The target is a bacterial DUF2116 family Zn-ribbon domain-containing protein: MKKCPVCESVIVGRTDKKFCSAKCKSVHQYETRQQTEAFYLEVDRQLKINRKILKTYNYKGYTTVRKSALLNDGFNPGFFTHYWKNSRGDVYFFVYDYGFLDLKKSGKNKYLIVQWQEYMRK

The starting binder is a nanobody of 118 residues: EVKLVESGGGLVQPGGSLRLSCAASGFTSDIPMLGWYRQTPGKQRDLVADIINDEYYIYGDSVKGRFTISRDNTKNTVYLQMNSLKPEDTAVYYCAAVLDDNLNHEYWGQGTQVTVSS

Here is the predicted structure of the unmutated complex.
């Protein structure tokens, strides 16, 4: 006697039948994706959070913000999509179309927040 | 005392060119931002172009591809090369600077008139 892994009802029918219904099969497929793709989904979620935060602060094309303010909003600077390096070697990390630069040279605990510009293409 | 002096404004025909200059003096440290804004009567000042952190440029949408901002690294001087001028570009053009690393404390020049008309 096989039982459905989703609802625990007895499975009736073919010996190769795994779920009692199409509904339970769909639930199982969804739950399996959540388990097997957990890291991808974690990264995707954090990137979306980061972009929203950067966009909110960058209402005029640039601004500076204390690192603690961004971190308190849930920003994680370890999650970005790509970078742009200027001729002086400053690295602007981008989360899609919004970017941040660490202002560590000035001794301040701040990021410069910017928008992607077409001239930044290689 | 911090001072921004614009020059290069004037009357020009549509399709013509002008080059604006802004000399910044009285500064004791590097200037994180220098740029240009413009204003027509009854409206707010609009971004024309900024240089932030020496090599991050932003342009107003209406001037992209026609105007070029540049900075003389040996002087605190910023330039605006304006090409393919249109009557809609008629405005008072202001030089602006932000002196601290927080990008606050804006300083403004007195402005230079640019008039584009036939």
């Amino acid at each position: 006697m096989k039982k459905c892994p989703v609802c625990e009802s007895v499975i009736v029918g073919r010996t190769d039948k795994k779920f009692c219904s199409a509904k339970c099969k769909s639930v199982h497929q969804y739950e399996t994706r959540q388990q097997t793709e957990a890291f991808y989904l974690e990264v995707d979620r954090q990137l979306k959070i980061n972009r929203k935060i950067l966009k909110t602060y960058n209402y005029k094309g640039y601004t500076t913000v204390r690192k603690s303010a961004l971190l308190n909003d849930g920003f994680n600077p370890g999650f970005f999509t790509h970078y742009w390096k200027n001729s002086r070697g400053d690295v602007y990390f981008f989360v899609y179309d919004y970017g941040f630069l660490d202002l560590k040279k000035s001794g301040k605990n701040k990021y410069l927040i910017v928008q992607w510009q077409e001239y930044m293409r290689k | 005392e911090v001072k921004l002096v614009e020059s290069g404004g004037g009357l020009v025909q549509p399709g013509g060119s002008l080059r604006l200059s802004c000399a910044a003096s009285g500064f004791t440290s590097d200037i994180p931002m220098l740029g240009w804004y413009r204003q027509t009567p009854g409206k707010q000042r609009d971004l024309v172009a900024d240089i932030i952190n020496d090599e991050y440029y932003i342009y107003g949408d209406s001037v992209k591809g026609r105007f070029t901002i540049s900075r003389d690294n040996t002087k605190n001087t910023v330039y605006l090369q304006m090409n393919s001028l249109k009557p809609e570009d008629t405005a008072v053009y202001y030089c602006a600077a932000v002196l601290d690393d927080n990008l606050n404390h804006e300083y403004w020049g007195q402005g230079t008139q640019v008039t584009v008309s036939s």

The site combines target strand residues, including Thr64, Asn86, Leu112 and Val114, with loop residues such as Tyr62 and Arg88 and the helical Tyr119 and Met120. The nanobody meets it mainly through CDR2, from Ile52 to Ile58. Numbering runs sequentially along each chain and follows no antibody scheme.

All structures and binding outcomes here are computed, and none is measured. Each variant is made from the best design so far, called the baseline, and compared with it.

The first variant combines E55K and I58A. The binder's Glu55 rests against target Asn86 and Ser87, hydrogen bonding to the serine's side chain and backbone, while Ile58 touches target Tyr62. When both mutations are introduced, predicted binding is greatly weakened. No reliable pose emerges. Charge reversal and lost hydrophobic packing are both plausible causes, but the pair does not separate them. The starting design remains the baseline.

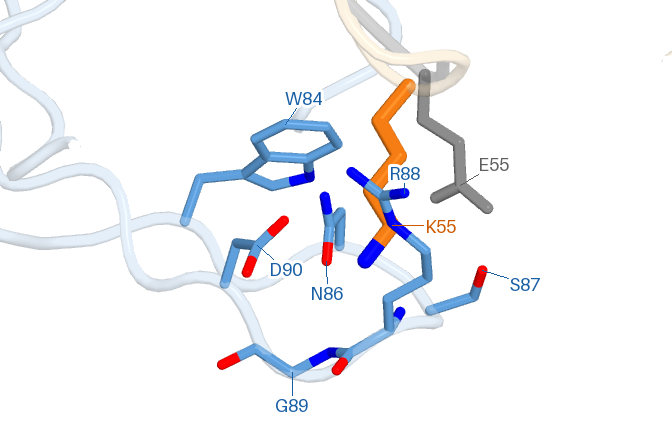
E55K laid onto the earlier pose near target Asn86, Ser87 and Arg88, with the old side chain gray, the new one orange and target residues blue. These views use one predicted model apiece and draw its polar contacts as dashes; the text counts only contacts that most of the models share.

M33V changes a CDR1 methionine that only grazes target Tyr62. In silico, this variant's affinity improves over the baseline. Val33 now packs against the tyrosine, suggesting that a compact, branched side chain fits here better than a long, flexible one. M33V is carried forward.

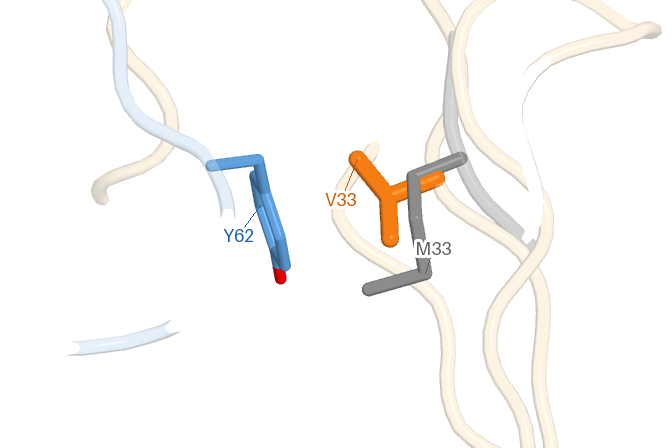
M33V beside target Tyr62.

Y56R and D101I come next. The binder's Tyr56 hydrogen bonds to the backbone of target Gly61 and Gln115 and lies against Val114, Gln117 and Met120. Asp101, in CDR3, forms a salt bridge with target Lys108. Following these mutations, modelled binding is sharply reduced, and the nanobody cannot be placed with confidence. Arginine may be a poor substitute for a ring on this partly hydrophobic patch, and isoleucine cannot pair with lysine, though their shares of the loss are unknown. Neither is kept.

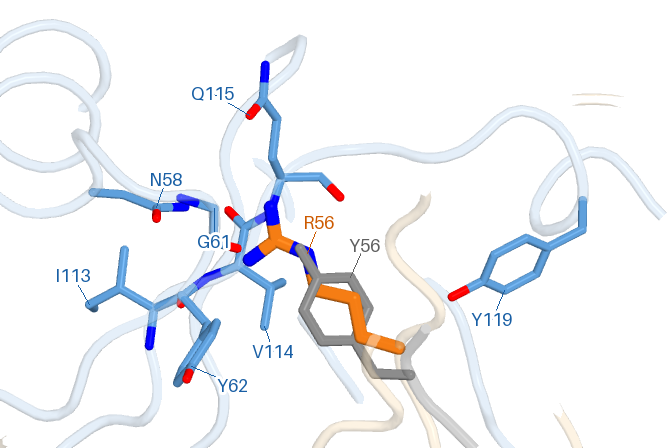
Y56R laid onto the earlier pose, near target Gly61, Val114 and Gln115.

V33W puts tryptophan in place of the binder valine that meets target Tyr62. The computed verdict is that the change destabilizes binding. Trp33 still touches Tyr62. Elsewhere, binder Glu55 gains a backbone hydrogen bond to target Tyr119 and Ile58 reaches target Gly61, but Asn53 loses its backbone bond to target Arg88. The bulky ring may be nudging CDR2 into a less favorable arrangement, and Val33 stays.

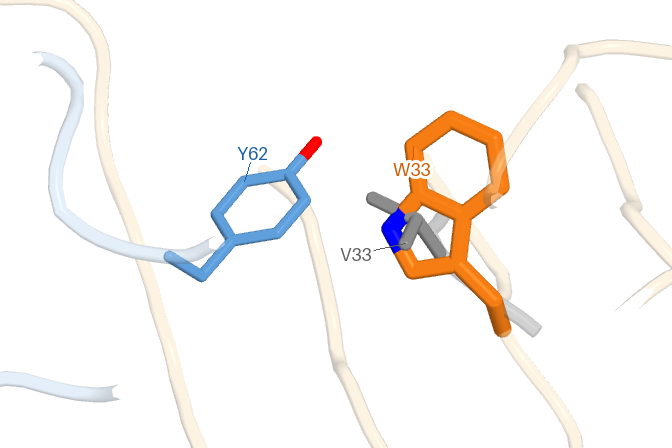
V33W beside target Tyr62.

E55V alters only the binder glutamate that contacts target Asn86 and hydrogen bonds to Ser87. Per the model, it probably impairs recognition severely. There is no dependable pose to inspect. Valine is short and branches close to the backbone, so it may cover this surface poorly or strain the CDR2 turn. The baseline is unchanged.

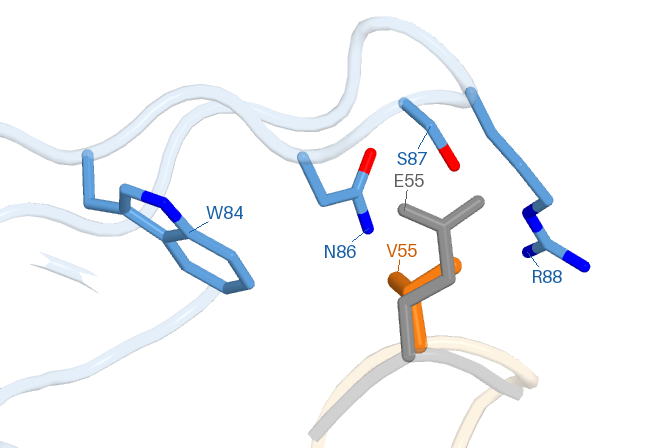
E55V with target Trp84, Asn86, Ser87 and Arg88.

D101P replaces the CDR3 aspartate that pairs with target Lys108. Taken alone, this variant is predicted to bind about as tightly as the baseline. Pro101 settles against target Tyr62, Thr63 and Thr64. The binder's Leu103 leaves Tyr62 and gains a backbone hydrogen bond to target Lys60, while Ile58 picks up target Gly61. The new contacts seem to offset the lost salt bridge, and with no net gain, Asp101 is retained.

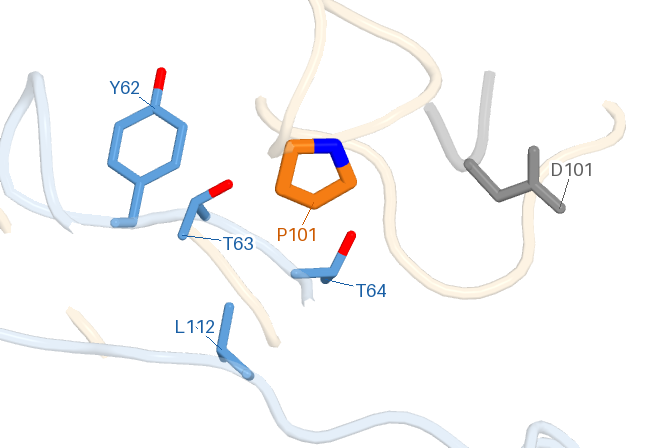
D101P near target Tyr62, Thr63 and Thr64, with the old binder laid onto the new pose.

I58H changes the CDR2 isoleucine that leans on target Tyr62. When it is introduced into the baseline, predicted binding is much weaker, and no trustworthy pose results. A flat, polar imidazole is probably a poor replacement for an aliphatic group here. The result also makes I58A a credible contributor to the first variant's loss. Ile58 stays.

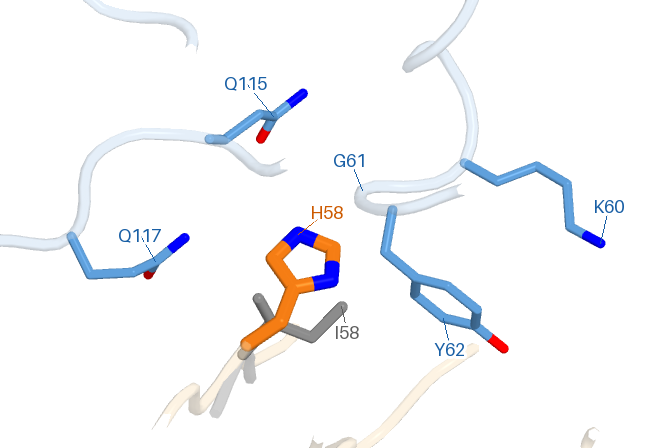
I58H near target Lys60, Gly61 and Tyr62.

P32F alters a CDR1 proline that has no consistent contact with the target. In silico, affinity improves over the baseline. Phe32 reaches target Thr64, Leu103 and Leu112, and covering this largely hydrophobic patch is the likely source of the gain. Binder Glu55 also adds a backbone hydrogen bond to target Tyr119, and Ile58 meets target Gly61. In exchange, binder Asp30, Ile31 and Asp101 stop packing against target Ser106, Leu103 and Lys108, respectively. P32F joins M33V in the baseline.

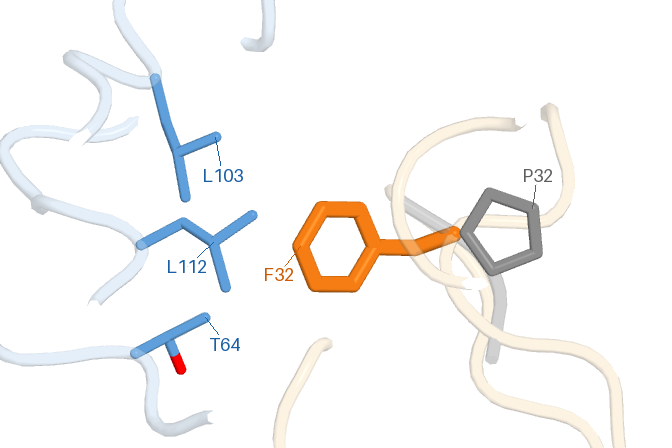
P32F with target Thr64, Leu103 and Leu112.

E55N and Y56W change neighbors in CDR2. Glu55 contacts target Asn86, Ser87 and Tyr119, while Tyr56 links the backbone of target Gly61 and Gln115 and covers Val114, Gln117 and Met120. Following the pair, computed binding is greatly reduced, with no convincing pose. Asparagine has less reach than glutamate, and tryptophan is larger than tyrosine and lacks its hydroxyl. Either could be responsible, and both are dropped.

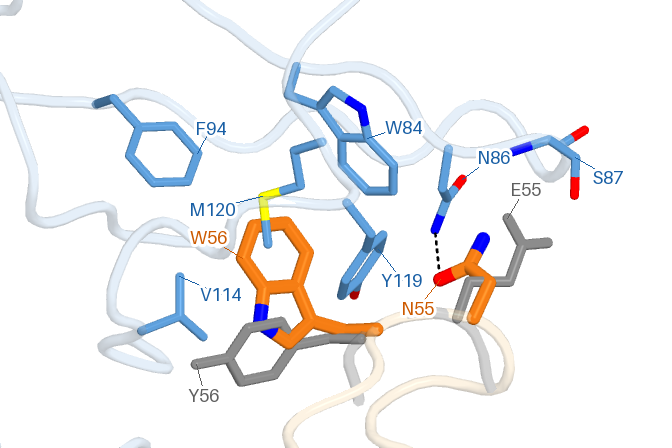
Y56W and E55N among target Asn86, Ser87, Val114, Tyr119 and Met120.

N53I replaces a CDR2 asparagine whose side chain hydrogen bonds to target Arg88, Asp90 and Tyr92, and whose backbone also bonds to Arg88. The predicted verdict is destabilizing for binding. Ile53 gives up that network and packs against target Leu112, which binder Phe32 no longer touches. Binder Glu55 loses its bond to target Tyr119, although Asp100 gains a salt bridge with target Lys108. A nonpolar side chain apparently cannot repay the polar contacts it removes, so Asn53 remains.

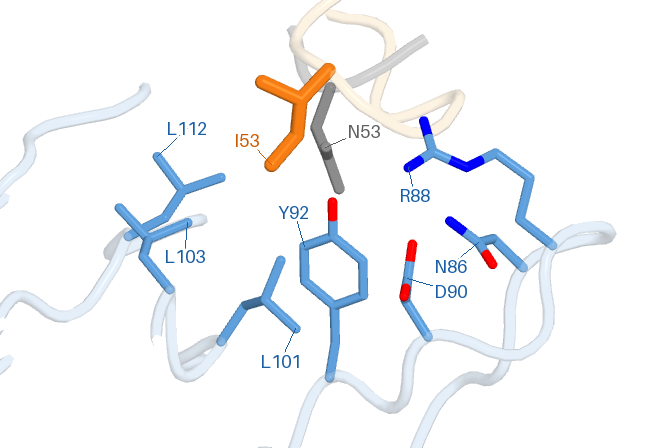
N53I with target Arg88, Asp90, Tyr92 and Leu112.

Y56F removes just the hydroxyl from the binder tyrosine that bonds to the backbone of target Gly61 and Gln115. Per the model, this probably impairs recognition to a large degree. Phe56 still lies against target Val114, Gln117 and Met120, but the hydrogen bonds are gone, as is the one from binder Glu55 to target Tyr119. Because the ring's packing survives, this comparison points to the hydroxyl as a key part of the interface. Tyr56 is kept.

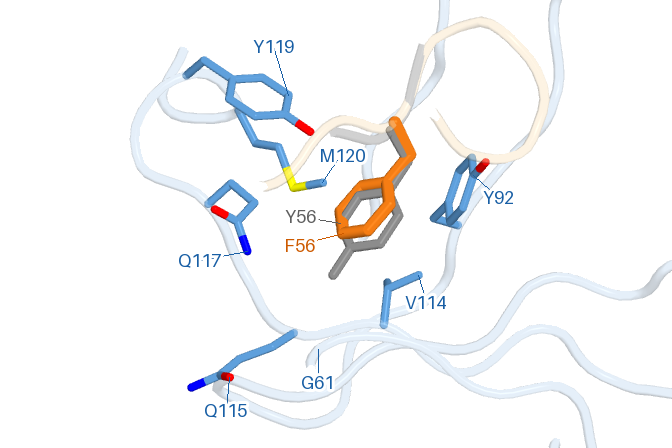
Y56F with target Gly61, Val114, Gln115, Gln117 and Met120.

F32I and D54Y span CDR1 and CDR2. Phe32 covers target Thr64, Leu103 and Leu112, and Asp54 forms a salt bridge with target Arg88. This variant may well bind less tightly than the baseline, according to the prediction. Ile32 only brushes target Leu103. Tyr54 stays against Arg88 without the charge pairing, and binder Asn53 loses its hydrogen bonds to that arginine. Both the reduced hydrophobic cover and the looser hold on Arg88 could contribute, and the baseline stands.

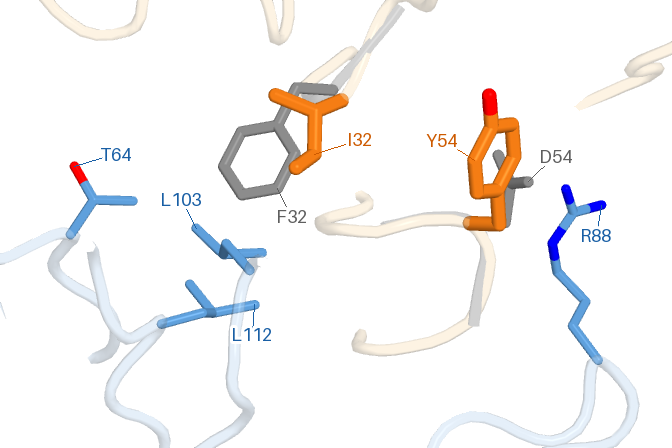
F32I and D54Y with target Thr64, Arg88, Leu103 and Leu112.

Y56L puts an aliphatic side chain where the binder's tyrosine spans target Gly61, Val114, Gln115, Gln117 and Met120. When it enters the baseline, modelled binding is severely weakened. No reliable pose is found. Leucine is hydrophobic but offers neither the ring nor the hydroxyl, which probably explains the loss. The mutation is discarded.

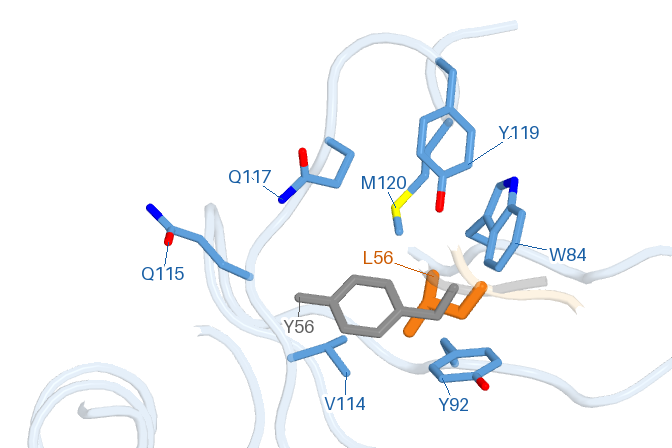
Y56L near target Val114, Gln115, Gln117 and Met120.

E55Y and Y57L flank that tyrosine. Binder Glu55 touches target Asn86 and hydrogen bonds to Ser87 and Tyr119, while binder Tyr57 holds Tyr119 through packing and a backbone hydrogen bond. In silico, this variant's affinity improves over the baseline. Tyr55 lies against target Asn86 and Arg88 without the glutamate's hydrogen bonds, and Leu57 preserves both kinds of contact with Tyr119. The side chain of binder Asn53 lets go of target Arg88 and Asp90.

An aromatic ring can pack favorably along arginine, and a backbone bond needs no particular side chain, so both mutations make chemical sense. Neither is tested alone, however, and the gain belongs to the pair. Both are carried forward.

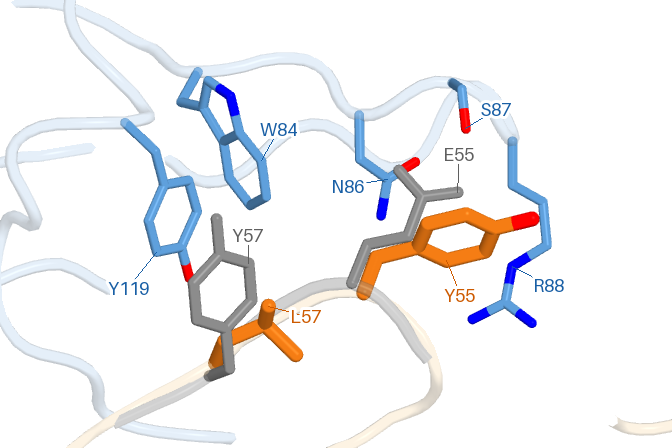
E55Y and Y57L with target Asn86, Ser87, Arg88 and Tyr119.

I52M changes the CDR2 isoleucine that contacts target Tyr62 and Leu112. Following this mutation, predicted binding is greatly reduced. Met52 keeps Tyr62 but loses Leu112. Isoleucine's branched shape may be what lets it meet both, although this modest change in contacts does not fully explain so large a drop. Ile52 stays.

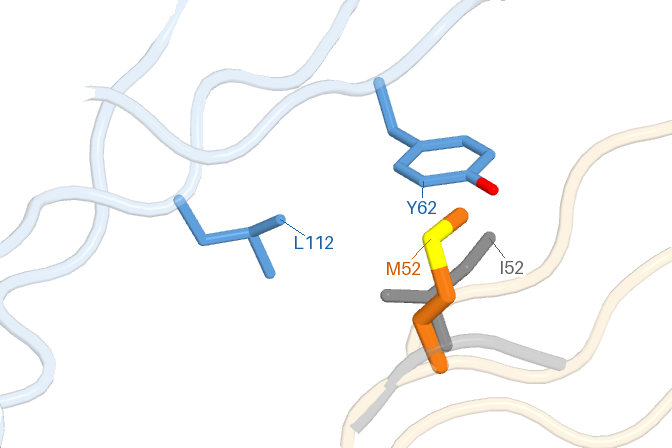
I52M with target Tyr62 and Leu112.

Y56A trims the binder's tyrosine to a methyl group. In the current baseline, that residue bonds to target Gly61 and Gln115 and packs against Tyr62, Val114, Gln117 and Met120. The computed verdict is strongly destabilizing for binding. Ala56 merely skims target Tyr92 and Tyr119, and the pose shifts. Binder Tyr37 and Asp50 gain hydrogen bonds to target Tyr62, but Phe32 loses target Leu112, and target Arg88 loses its backbone bond from Asn53 and its salt bridge with Asp54. The tyrosine seems to help position the whole interface, and it is retained.

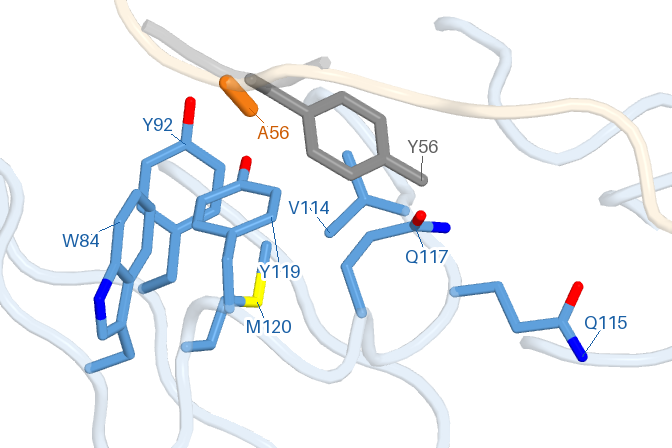
Y56A near target Tyr92, Val114, Gln115 and Tyr119.

The best design overall carries P32F, M33V, E55Y and Y57L. Its interface is modelled with confidence, and it is predicted to bind far better than the starting nanobody.

Its sequence is: EVKLVESGGGLVQPGGSLRLSCAASGFTSDIFVLGWYRQTPGKQRDLVADIINDYYLIYGDSVKGRFTISRDNTKNTVYLQMNSLKPEDTAVYYCAAVLDDNLNHEYWGQGTQVTVSS

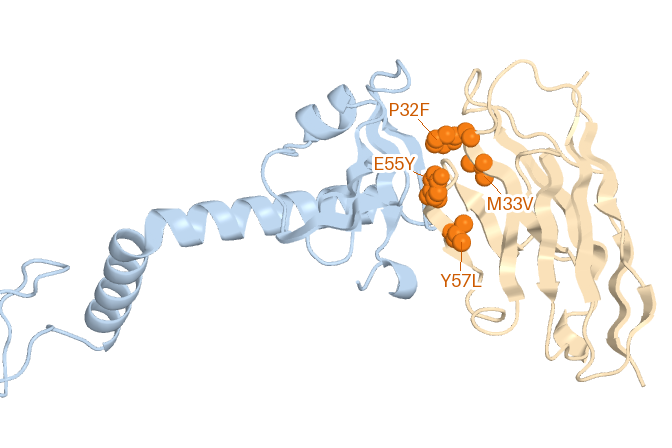
The final complex, with the target pale blue, the binder pale orange and the side chains that differ from the start as orange spheres.

Against this target, the predictions favor a binder anchored by Tyr56, with its ring on the target patch around Val114 and Met120 and its hydroxyl bonded to the backbone of Gly61 and Gln115. Every variant that replaces it fares far worse, even with phenylalanine. They also favor isoleucine at binder positions 52 and 58 and a compact valine at 33, gathered around target Gly61 and Tyr62, plus phenylalanine at 32 to cover target Thr64, Leu103 and Leu112.

Near target Arg88, the preferred binder residues are a polar Asn53 and probably an acidic Asp54. Tyr55 does well alongside Leu57, whose backbone holds target Tyr119. CDR3 adds a salt bridge from Asp100 to target Lys108 and packing through its own Leu103, and it tolerates proline at 101. The predictions argue against tryptophan at binder position 33, methionine at 52, isoleucine at 53, valine at 55, histidine at 58 and, above all, giving up the tyrosine at 56.